# Design review of a nanobody against an ArsR family regulator

The target was a bacterial ArsR family transcriptional regulator, or possibly one domain of it: MSFSEHAARDQRLVILQALEEDAGYSHNEHVLRSVLRAFGHAVSRDALRSQLAWLAEQGLIELEESSGVQVASLTPRGEDVATGAARVPGVARPRPGG

The starting binder was a nanobody (VHH): QVQLQESGGGLVQAGGSLRLSCAASERIVSFRSIGWYRQAPGKEREFVATIFRRGIIVYADSVKGRFTISRDNAKNTVYLQMNSLKPEDTAVYYCAAAARYGGRRTGYWGQGTQVTVSS

Predicted starting complex, target first:
Amino acid sequence: MSFSEHAARDQRLVILQALEEDAGYSHNEHVLRSVLRAFGHAVSRDALRSQLAWLAEQGLIELEESSGVQVASLTPRGEDVATGAARVPGVARPRPGG
Amino acid sequence: QVQLQESGGGLVQAGGSLRLSCAASERIVSFRSIGWYRQAPGKEREFVATIFRRGIIVYADSVKGRFTISRDNAKNTVYLQMNSLKPEDTAVYYCAAAARYGGRRTGYWGQGTQVTVSS
């Protein structure tokens, strides 16, 4: 597995975990980009949108648009992946302690 | 049942400062996250700042550099220090937390505190 594939898998997990840890299960793309940066992933807006599209295709999040800004919401299946109760190829596994 | 109580809102002139407090009925180290959202009239509620797992802090871009979130675990309280306030910061500010009990995750919200920034 390439370094870029490892990075993508970790970025997807960080996104799901941020949504799972939110009181409303939701964040807009700007917040998620800031979350990724705080966890060591500097990604472009386009790269983030590609990860969100991939996660939505897998049924792990739902995407909506509000005033031109994408908003991601966690699905029950996405919650299971974020917590490690389920596994999806392409998403890194949660580690003990986060 | 987690209860969250905000305080410290009020009227302030642009360029001024306020400190919001959120007192929690449970130990805040047990929360998966705790932080702040805000909602202006006629607008959707928006993220302001949150303390995530392992103490990682994230801010909305619109407040980064001006707002500071912190916590006092002994007092079960989270603070939002708001400096260099702008009229655009006018909103009801909500404390919000996520906790997990028995495998069930629940989101909790306070009733909100009004912040008004005059020009």

The site on the target included an acidic stretch, E20, E21 and D22, followed by A23, Y25 and the strand residue H27. Helical residues V31, S34, V35, A38 and F39 offered a largely nonpolar surface, and E79 added another negative charge. Residues are numbered sequentially along each chain, without an antibody numbering scheme.

All structures and outcomes described here were computed, and none was measured experimentally. Each design was made from the best sequence so far, called the parent sequence, and compared with it. All substitutions were in the binder.

## The CDR loops around target E20 to Y25

The first design changed G to Q at position 107, in CDR3, where the glycine only grazed target A23. The substitution was predicted to weaken binding. The glutamine packed against A23, while binder S33 lost its packing on target E21. The added contact apparently did not pay for the adjustment in this sequence, and the parent was kept.

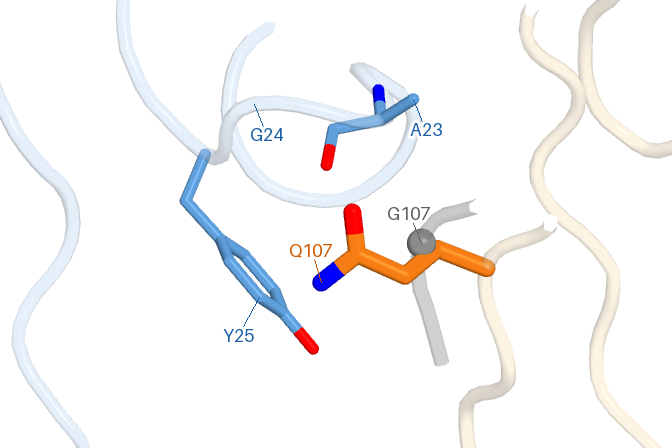
G to Q at position 107 is shown near target A23, G24 and Y25, with the old side chain in gray, the new one in orange and target residues in blue. Here and below, any dashes link polar atoms that lie close in one sampled model; some don't hold up in repeat predictions, and the text doesn't count them.

The next design combined V to I at position 58, in CDR2, with R to Y at position 105, in CDR3. V58 had rested on target S34 and V35, while R105 had hydrogen bonded to the backbone of target E20 and D22 and lain against Y25. For this variant, binding was expected to be much weaker than the parent's. The complex could not be modelled with confidence. Losing the arginine's backbone bonds was a plausible cause, but the two substitutions were not separated.

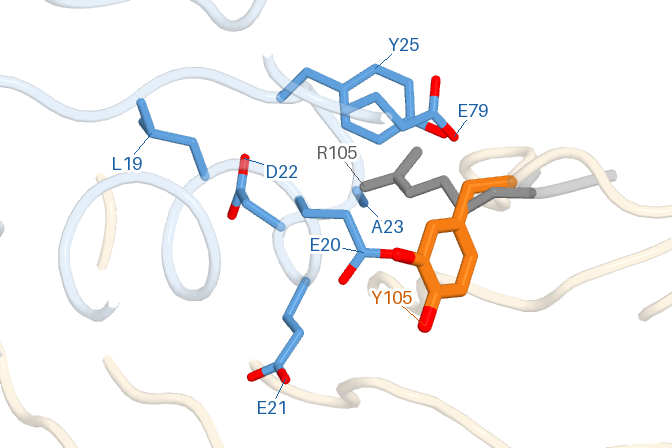
R to Y at position 105 is shown with target residues including E20, D22 and Y25.

S to N at position 33, in CDR1, was paired with R to S at position 53, in CDR2. Both original residues packed against target E21, with S33 hydrogen bonding to its backbone and R53 forming a salt bridge to its side chain. The binding prediction for the pair was a loss. N33 kept the serine's contacts, but S53 offered E21 only a hydrogen bond. Binder F52 gained contact with target A18, and binder R32 stopped packing on target E20. Either the missing charge pair or the extra bulk at position 33 could have been responsible.

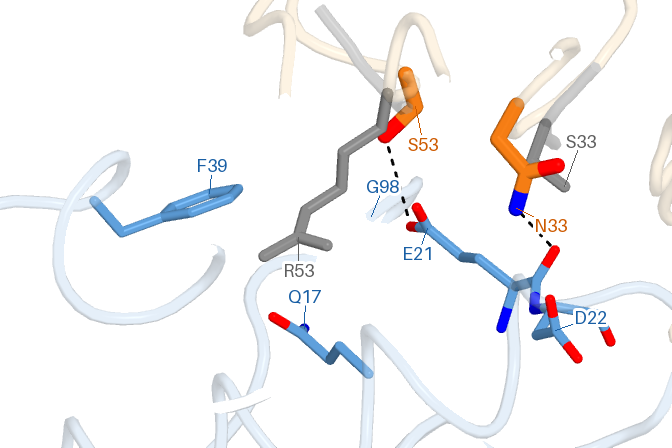
S to N at position 33 and R to S at position 53 are shown near target Q17, E21, D22 and F39.

Two CDR3 substitutions came together, A to I at position 98 and R to H at position 100. A98 had touched target E21, and R100 had formed salt bridges with target E20 and E79. The pair was predicted to improve binding, and this design became the parent sequence.

I98 reached both E21 and A23 of the target, and H100 hydrogen bonded to E20. Binder framework residue Y37 gained packing on target D22 and A23 and a hydrogen bond to the A23 backbone. Meanwhile, binder R32 let go of target E20, and binder F52 of target V35. A closer fit around A23 seemed to outweigh the lost salt bridges, although this design alone could not divide the credit.

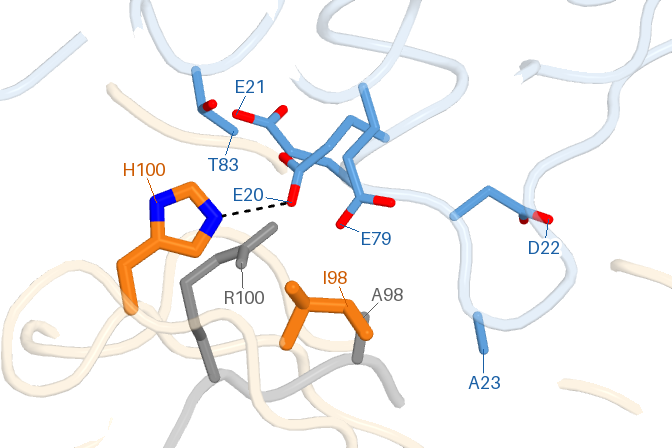
A to I at position 98 and R to H at position 100 are shown with target E20 to A23, E79 and T83.

On that parent, I to L at position 98 altered the side chain lying against target E21 and A23. The leucine variant was expected to bind far more weakly. No reliable pose emerged, so its contacts could not be read. Because the two residues have nearly the same size and hydrophobicity, the result suggested that the position of the side chain's branch mattered.

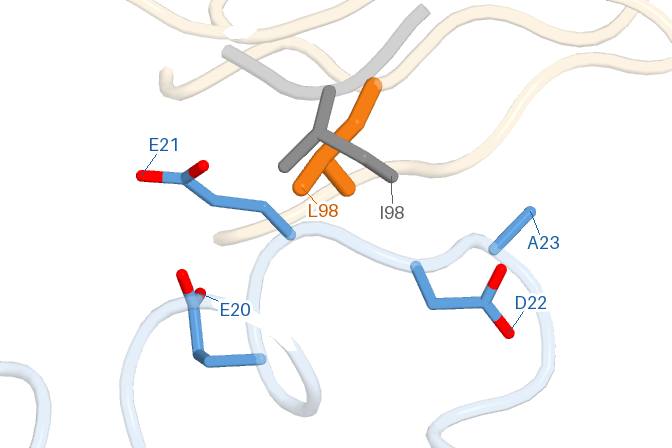
I to L at position 98 is shown beside target E20, E21, D22 and A23.

## Target F39 and the acidic side chains

I to D at position 56 replaced a CDR2 residue that sat against target A38 and F39 in the parent. The computed effect on binding was a large loss. D56 still touched F39 but no longer A38, and binder R53 lost its hydrogen bond to target Q17, its salt bridge with E21 and its packing on F39. Binder K64 also came near the like charge of target R37. New packing by binder F52 and I98 did not compensate. The likely problem was the cost of stripping water from a carboxylate beside a nonpolar surface.

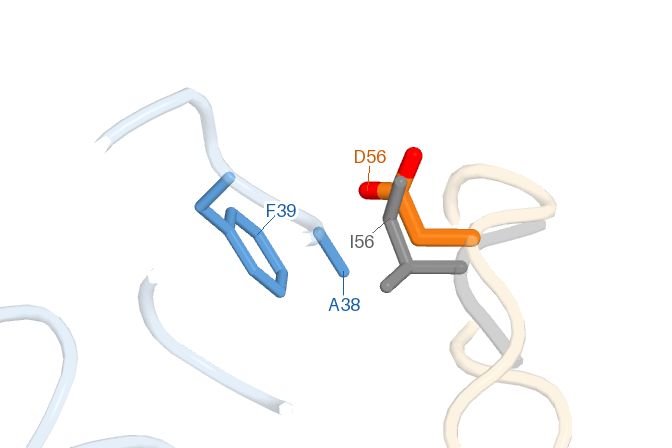
I to D at position 56 is shown against target A38 and F39.

R to N at position 32 changed a CDR1 residue that, in this parent, packed against target E21 and formed a salt bridge with it. The substitution was modelled as weakening binding. N32 kept the packing but had no charge to pair. Binder R53 again lost its bonds to target Q17 and E21 and its contact with F39, and binder K64 approached target R37. The arginine probably helped both by matching the acidic surface and by supporting the placement of R53.

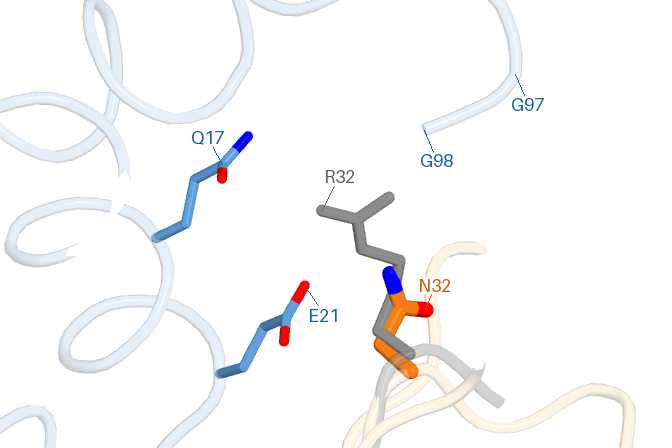
R to N at position 32 is shown with target Q17, E21, G97 and G98.

H to R at position 100 restored the starting residue in place of a histidine that hydrogen bonded to target E20. For this variant, predicted binding was weaker than the parent's. The salt bridges to target E20 and E79 returned, as did the one between binder R32 and E20, along with some packing on target S34 and V35. Binder Y37, however, lost its packing on target A23. This isolated a preference for histidine when I98 was present, perhaps because the fit at A23 was worth more than additional charge pairs.

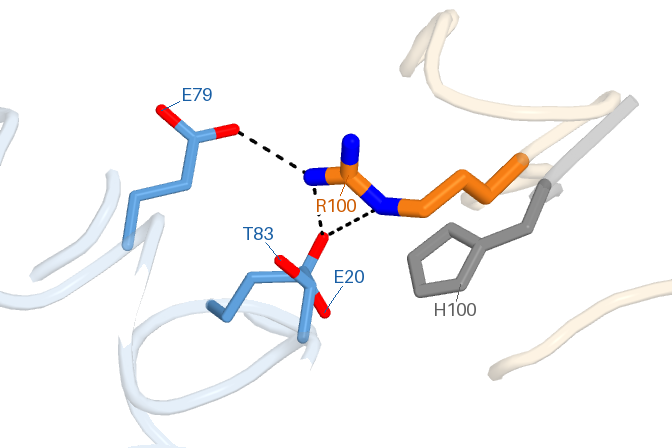
H to R at position 100 is shown near target E20, E79 and T83.

Another design joined R to S at position 54, in CDR2, with I to A at position 98. R54 had hydrogen bonded to the backbone of target G98, and binder I98 had covered target E21 and A23. The predicted result was a large loss of binding. S54 only brushed target F39, and A98 reached E21 alone. Binder Y37 lost its hold on target A23 and binder R53 its bond to Q17, although binder R32 regained a salt bridge with E20. The shorter side chain at position 98 may have loosened the fit, but the change at position 54 could also have contributed.

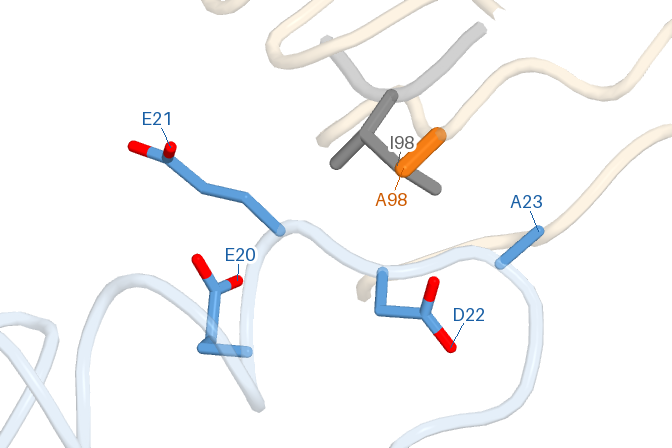
I to A at position 98 is shown beside target E20 through A23.

H to A at position 100 again replaced the histidine bonded to target E20. The substitution was predicted to weaken binding greatly. Alanine made no lasting contact with the target, binder R32 lost its salt bridge with E21, and binder Y37 lost its packing and backbone bond at A23. Extra packing appeared on target V35 and D22. Taken with the arginine result, this suggested that position 100 needed a polar group that could reach E20 without disturbing nearby contacts.

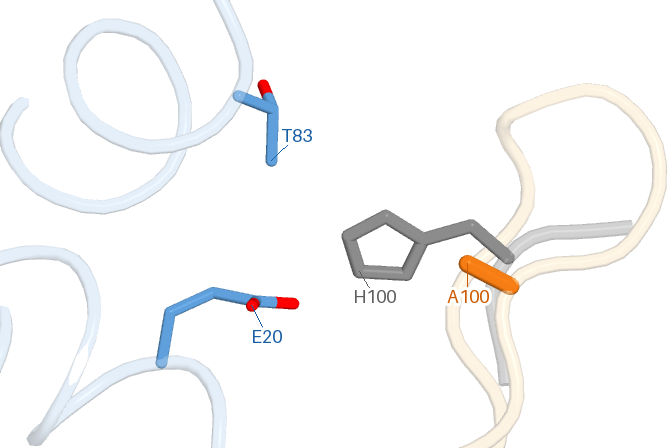
H to A at position 100 is shown with target E20 and T83.

## The surface spanning target V35, H27 and E21

V to M at position 58 changed a residue that rested on target V35. Binding of this variant was expected to be weaker than the parent's. Methionine touched both S34 and V35 of the target, and no other contact changed, so the contacts did not explain the result. Fixing a long, flexible side chain in place may have carried a cost.

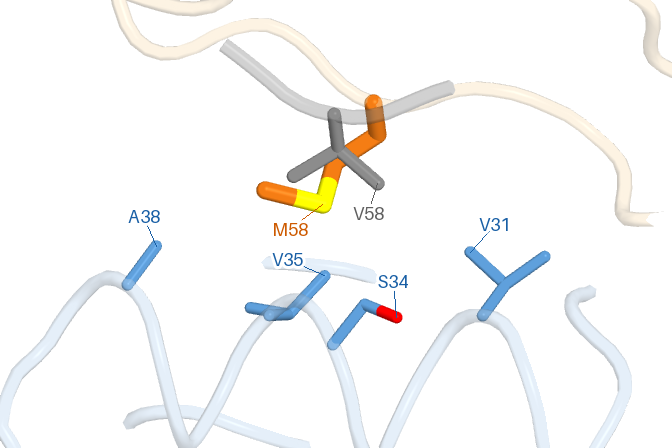
V to M at position 58 is shown near target V31, S34, V35 and A38.

S to H at position 33 replaced the serine that packed against target E21 and hydrogen bonded to its backbone. The binding prediction was a large loss. Histidine preserved both interactions, but binder Y37 stopped packing on target D22, while binder F52 picked up target A18 and V35. These shifts suggested that the ring was accommodated only by rearranging its neighbours.

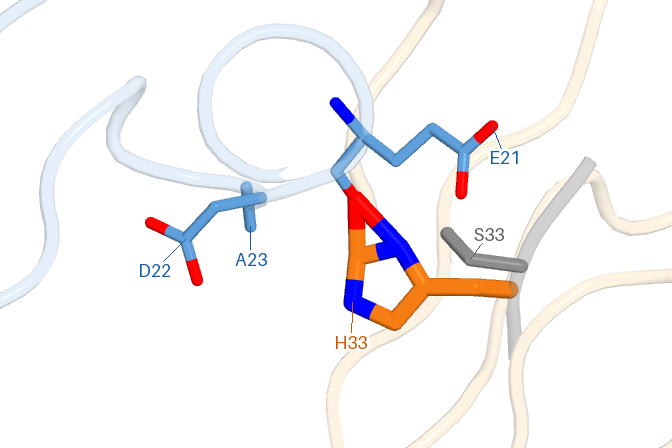
S to H at position 33 is shown beside target E21, D22 and A23.

F to Y at position 52 added a hydroxyl to a CDR2 ring that lay against target E21. The substitution was predicted to improve binding and was carried forward with I98 and H100. Tyrosine kept the E21 contact and added a hydrogen bond to target H27, with no contact changes elsewhere. The gain probably came from reaching a polar partner while leaving the ring's packing intact.

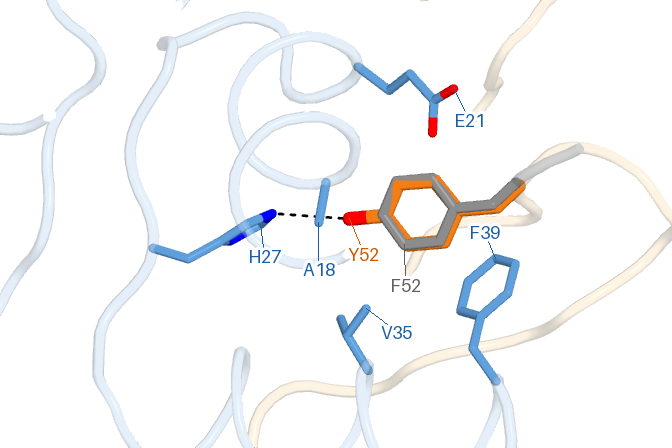
F to Y at position 52 is shown with target A18, E21, H27, V35 and F39.

In the new parent, S to L at position 33 replaced a serine whose contact was a hydrogen bond to the backbone of target E21. The variant's modelled binding was much weaker than the parent's. Leucine packed against E21, but the hydrogen bond was gone. Since asparagine and histidine had kept that bond in designs that also fell behind, small size probably mattered here as well as polarity.

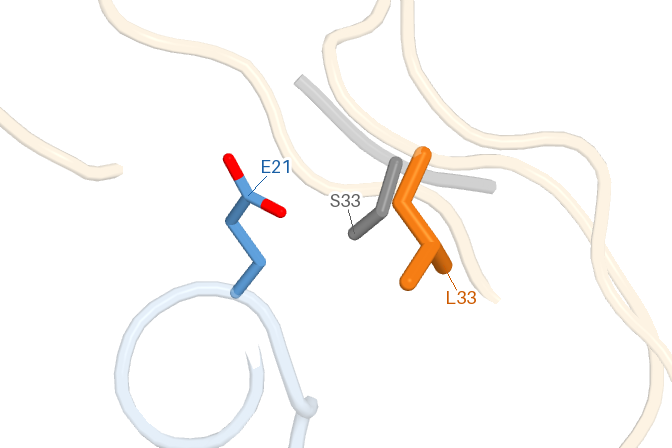
S to L at position 33 is shown next to target E21.

Y to W at position 52 exchanged the ring that packed on target E21 and hydrogen bonded to H27. The computed outcome for binding was a large loss. Tryptophan made neither contact and lay against target A18 and V35 instead. The larger ring apparently could not sit where phenylalanine and tyrosine had, and its new nonpolar contacts seemed a poor exchange.

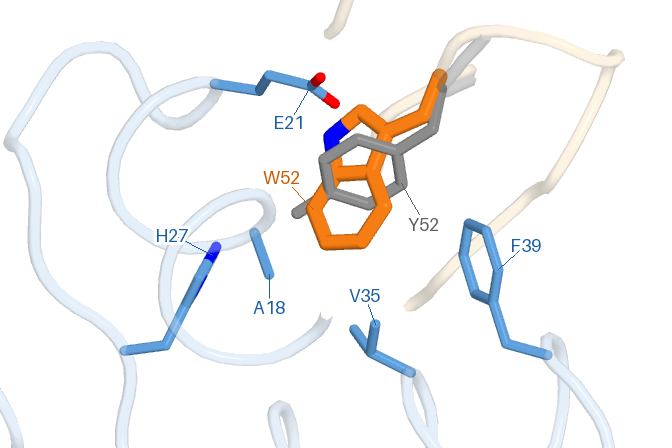
Y to W at position 52 is shown among target A18, E21, H27, V35 and F39.

## Contacts at target A38, E20 and A23

I to M at position 56 was combined with H to L at position 100. I56 had packed against target A38 and F39, and H100 had hydrogen bonded to target E20. Together the substitutions were predicted to weaken binding sharply. The binder could not be placed on the target with confidence. A leucine side chain cannot hydrogen bond to E20, which would fit the alanine result, but a contribution from the methionine could not be excluded.

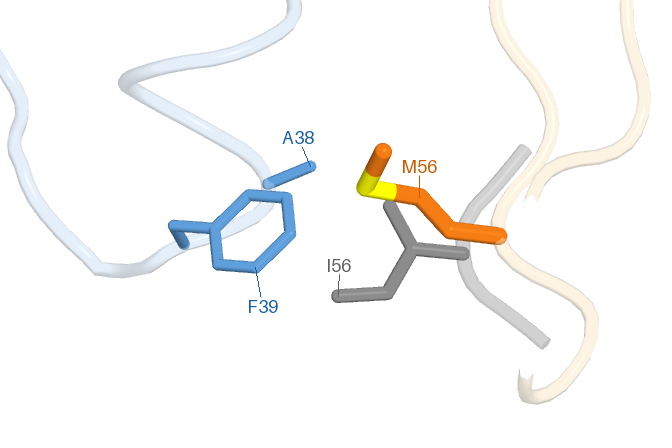
I to M at position 56 is shown against target A38 and F39.

G to Q at position 107 was tried on the parent carrying Y52, I98 and H100, where the glycine had no consistent contact with the target. For this variant, binding was expected to be stronger than the parent's, and the substitution was kept. Q107 packed against target A23 and hydrogen bonded to its backbone, while binder I98 gave up its own A23 contact. In the starting sequence, the same substitution had lacked that bond and been unfavorable. The intervening changes may have positioned CDR3 so that the glutamine could reach the backbone.

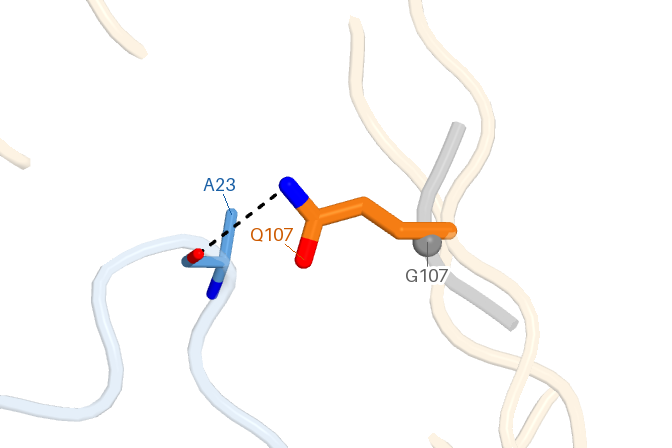
G to Q at position 107 is shown beside target A23.

## The interface as a whole

This design was the best overall, carrying F to Y at position 52, A to I at position 98, R to H at position 100 and G to Q at position 107. It was predicted to bind far better than the starting nanobody, and its interface was modelled with confidence.

Its sequence was: QVQLQESGGGLVQAGGSLRLSCAASERIVSFRSIGWYRQAPGKEREFVATIYRRGIIVYADSVKGRFTISRDNAKNTVYLQMNSLKPEDTAVYYCAAIAHYGGRRTQYWGQGTQVTVSS

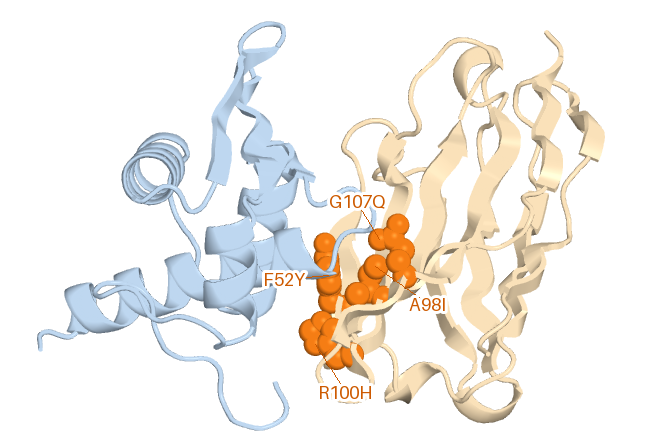
The whole final complex is shown with the target in pale blue, the binder in pale orange and the side chains that differ from the start as orange spheres.

The predictions favored a binder that closely enclosed target E20 to A23 and bonded to the backbone as well as the side chains. Around target E21, that meant a positive charge at binder position 32, a small hydrogen bonding serine at 33, a tyrosine at 52 that also reached target H27, and a beta-branched isoleucine at 98. Histidine at 100 suited target E20, and glutamine at 107 suited target A23 once the other substitutions were present. Binder R53 and R105 made extensive polar contacts and appeared worth keeping, although neither was changed alone.

On the target's nonpolar surface, the predictions favored compact hydrophobic residues, with binder I56 against A38 and F39 and binder V58 against V35. The framework also took part through residues that were never varied, with Y37 and W109 at target A23 and F47 at target H27 and V31.

The predictions disfavored bulk at position 33, tryptophan at 52, aspartate at 56, methionine at 58, leucine at 98 and loss of the polar side chain at 100. Acidic as the site was, they also preferred the close fit obtained with histidine at position 100 to the extra salt bridges offered by arginine.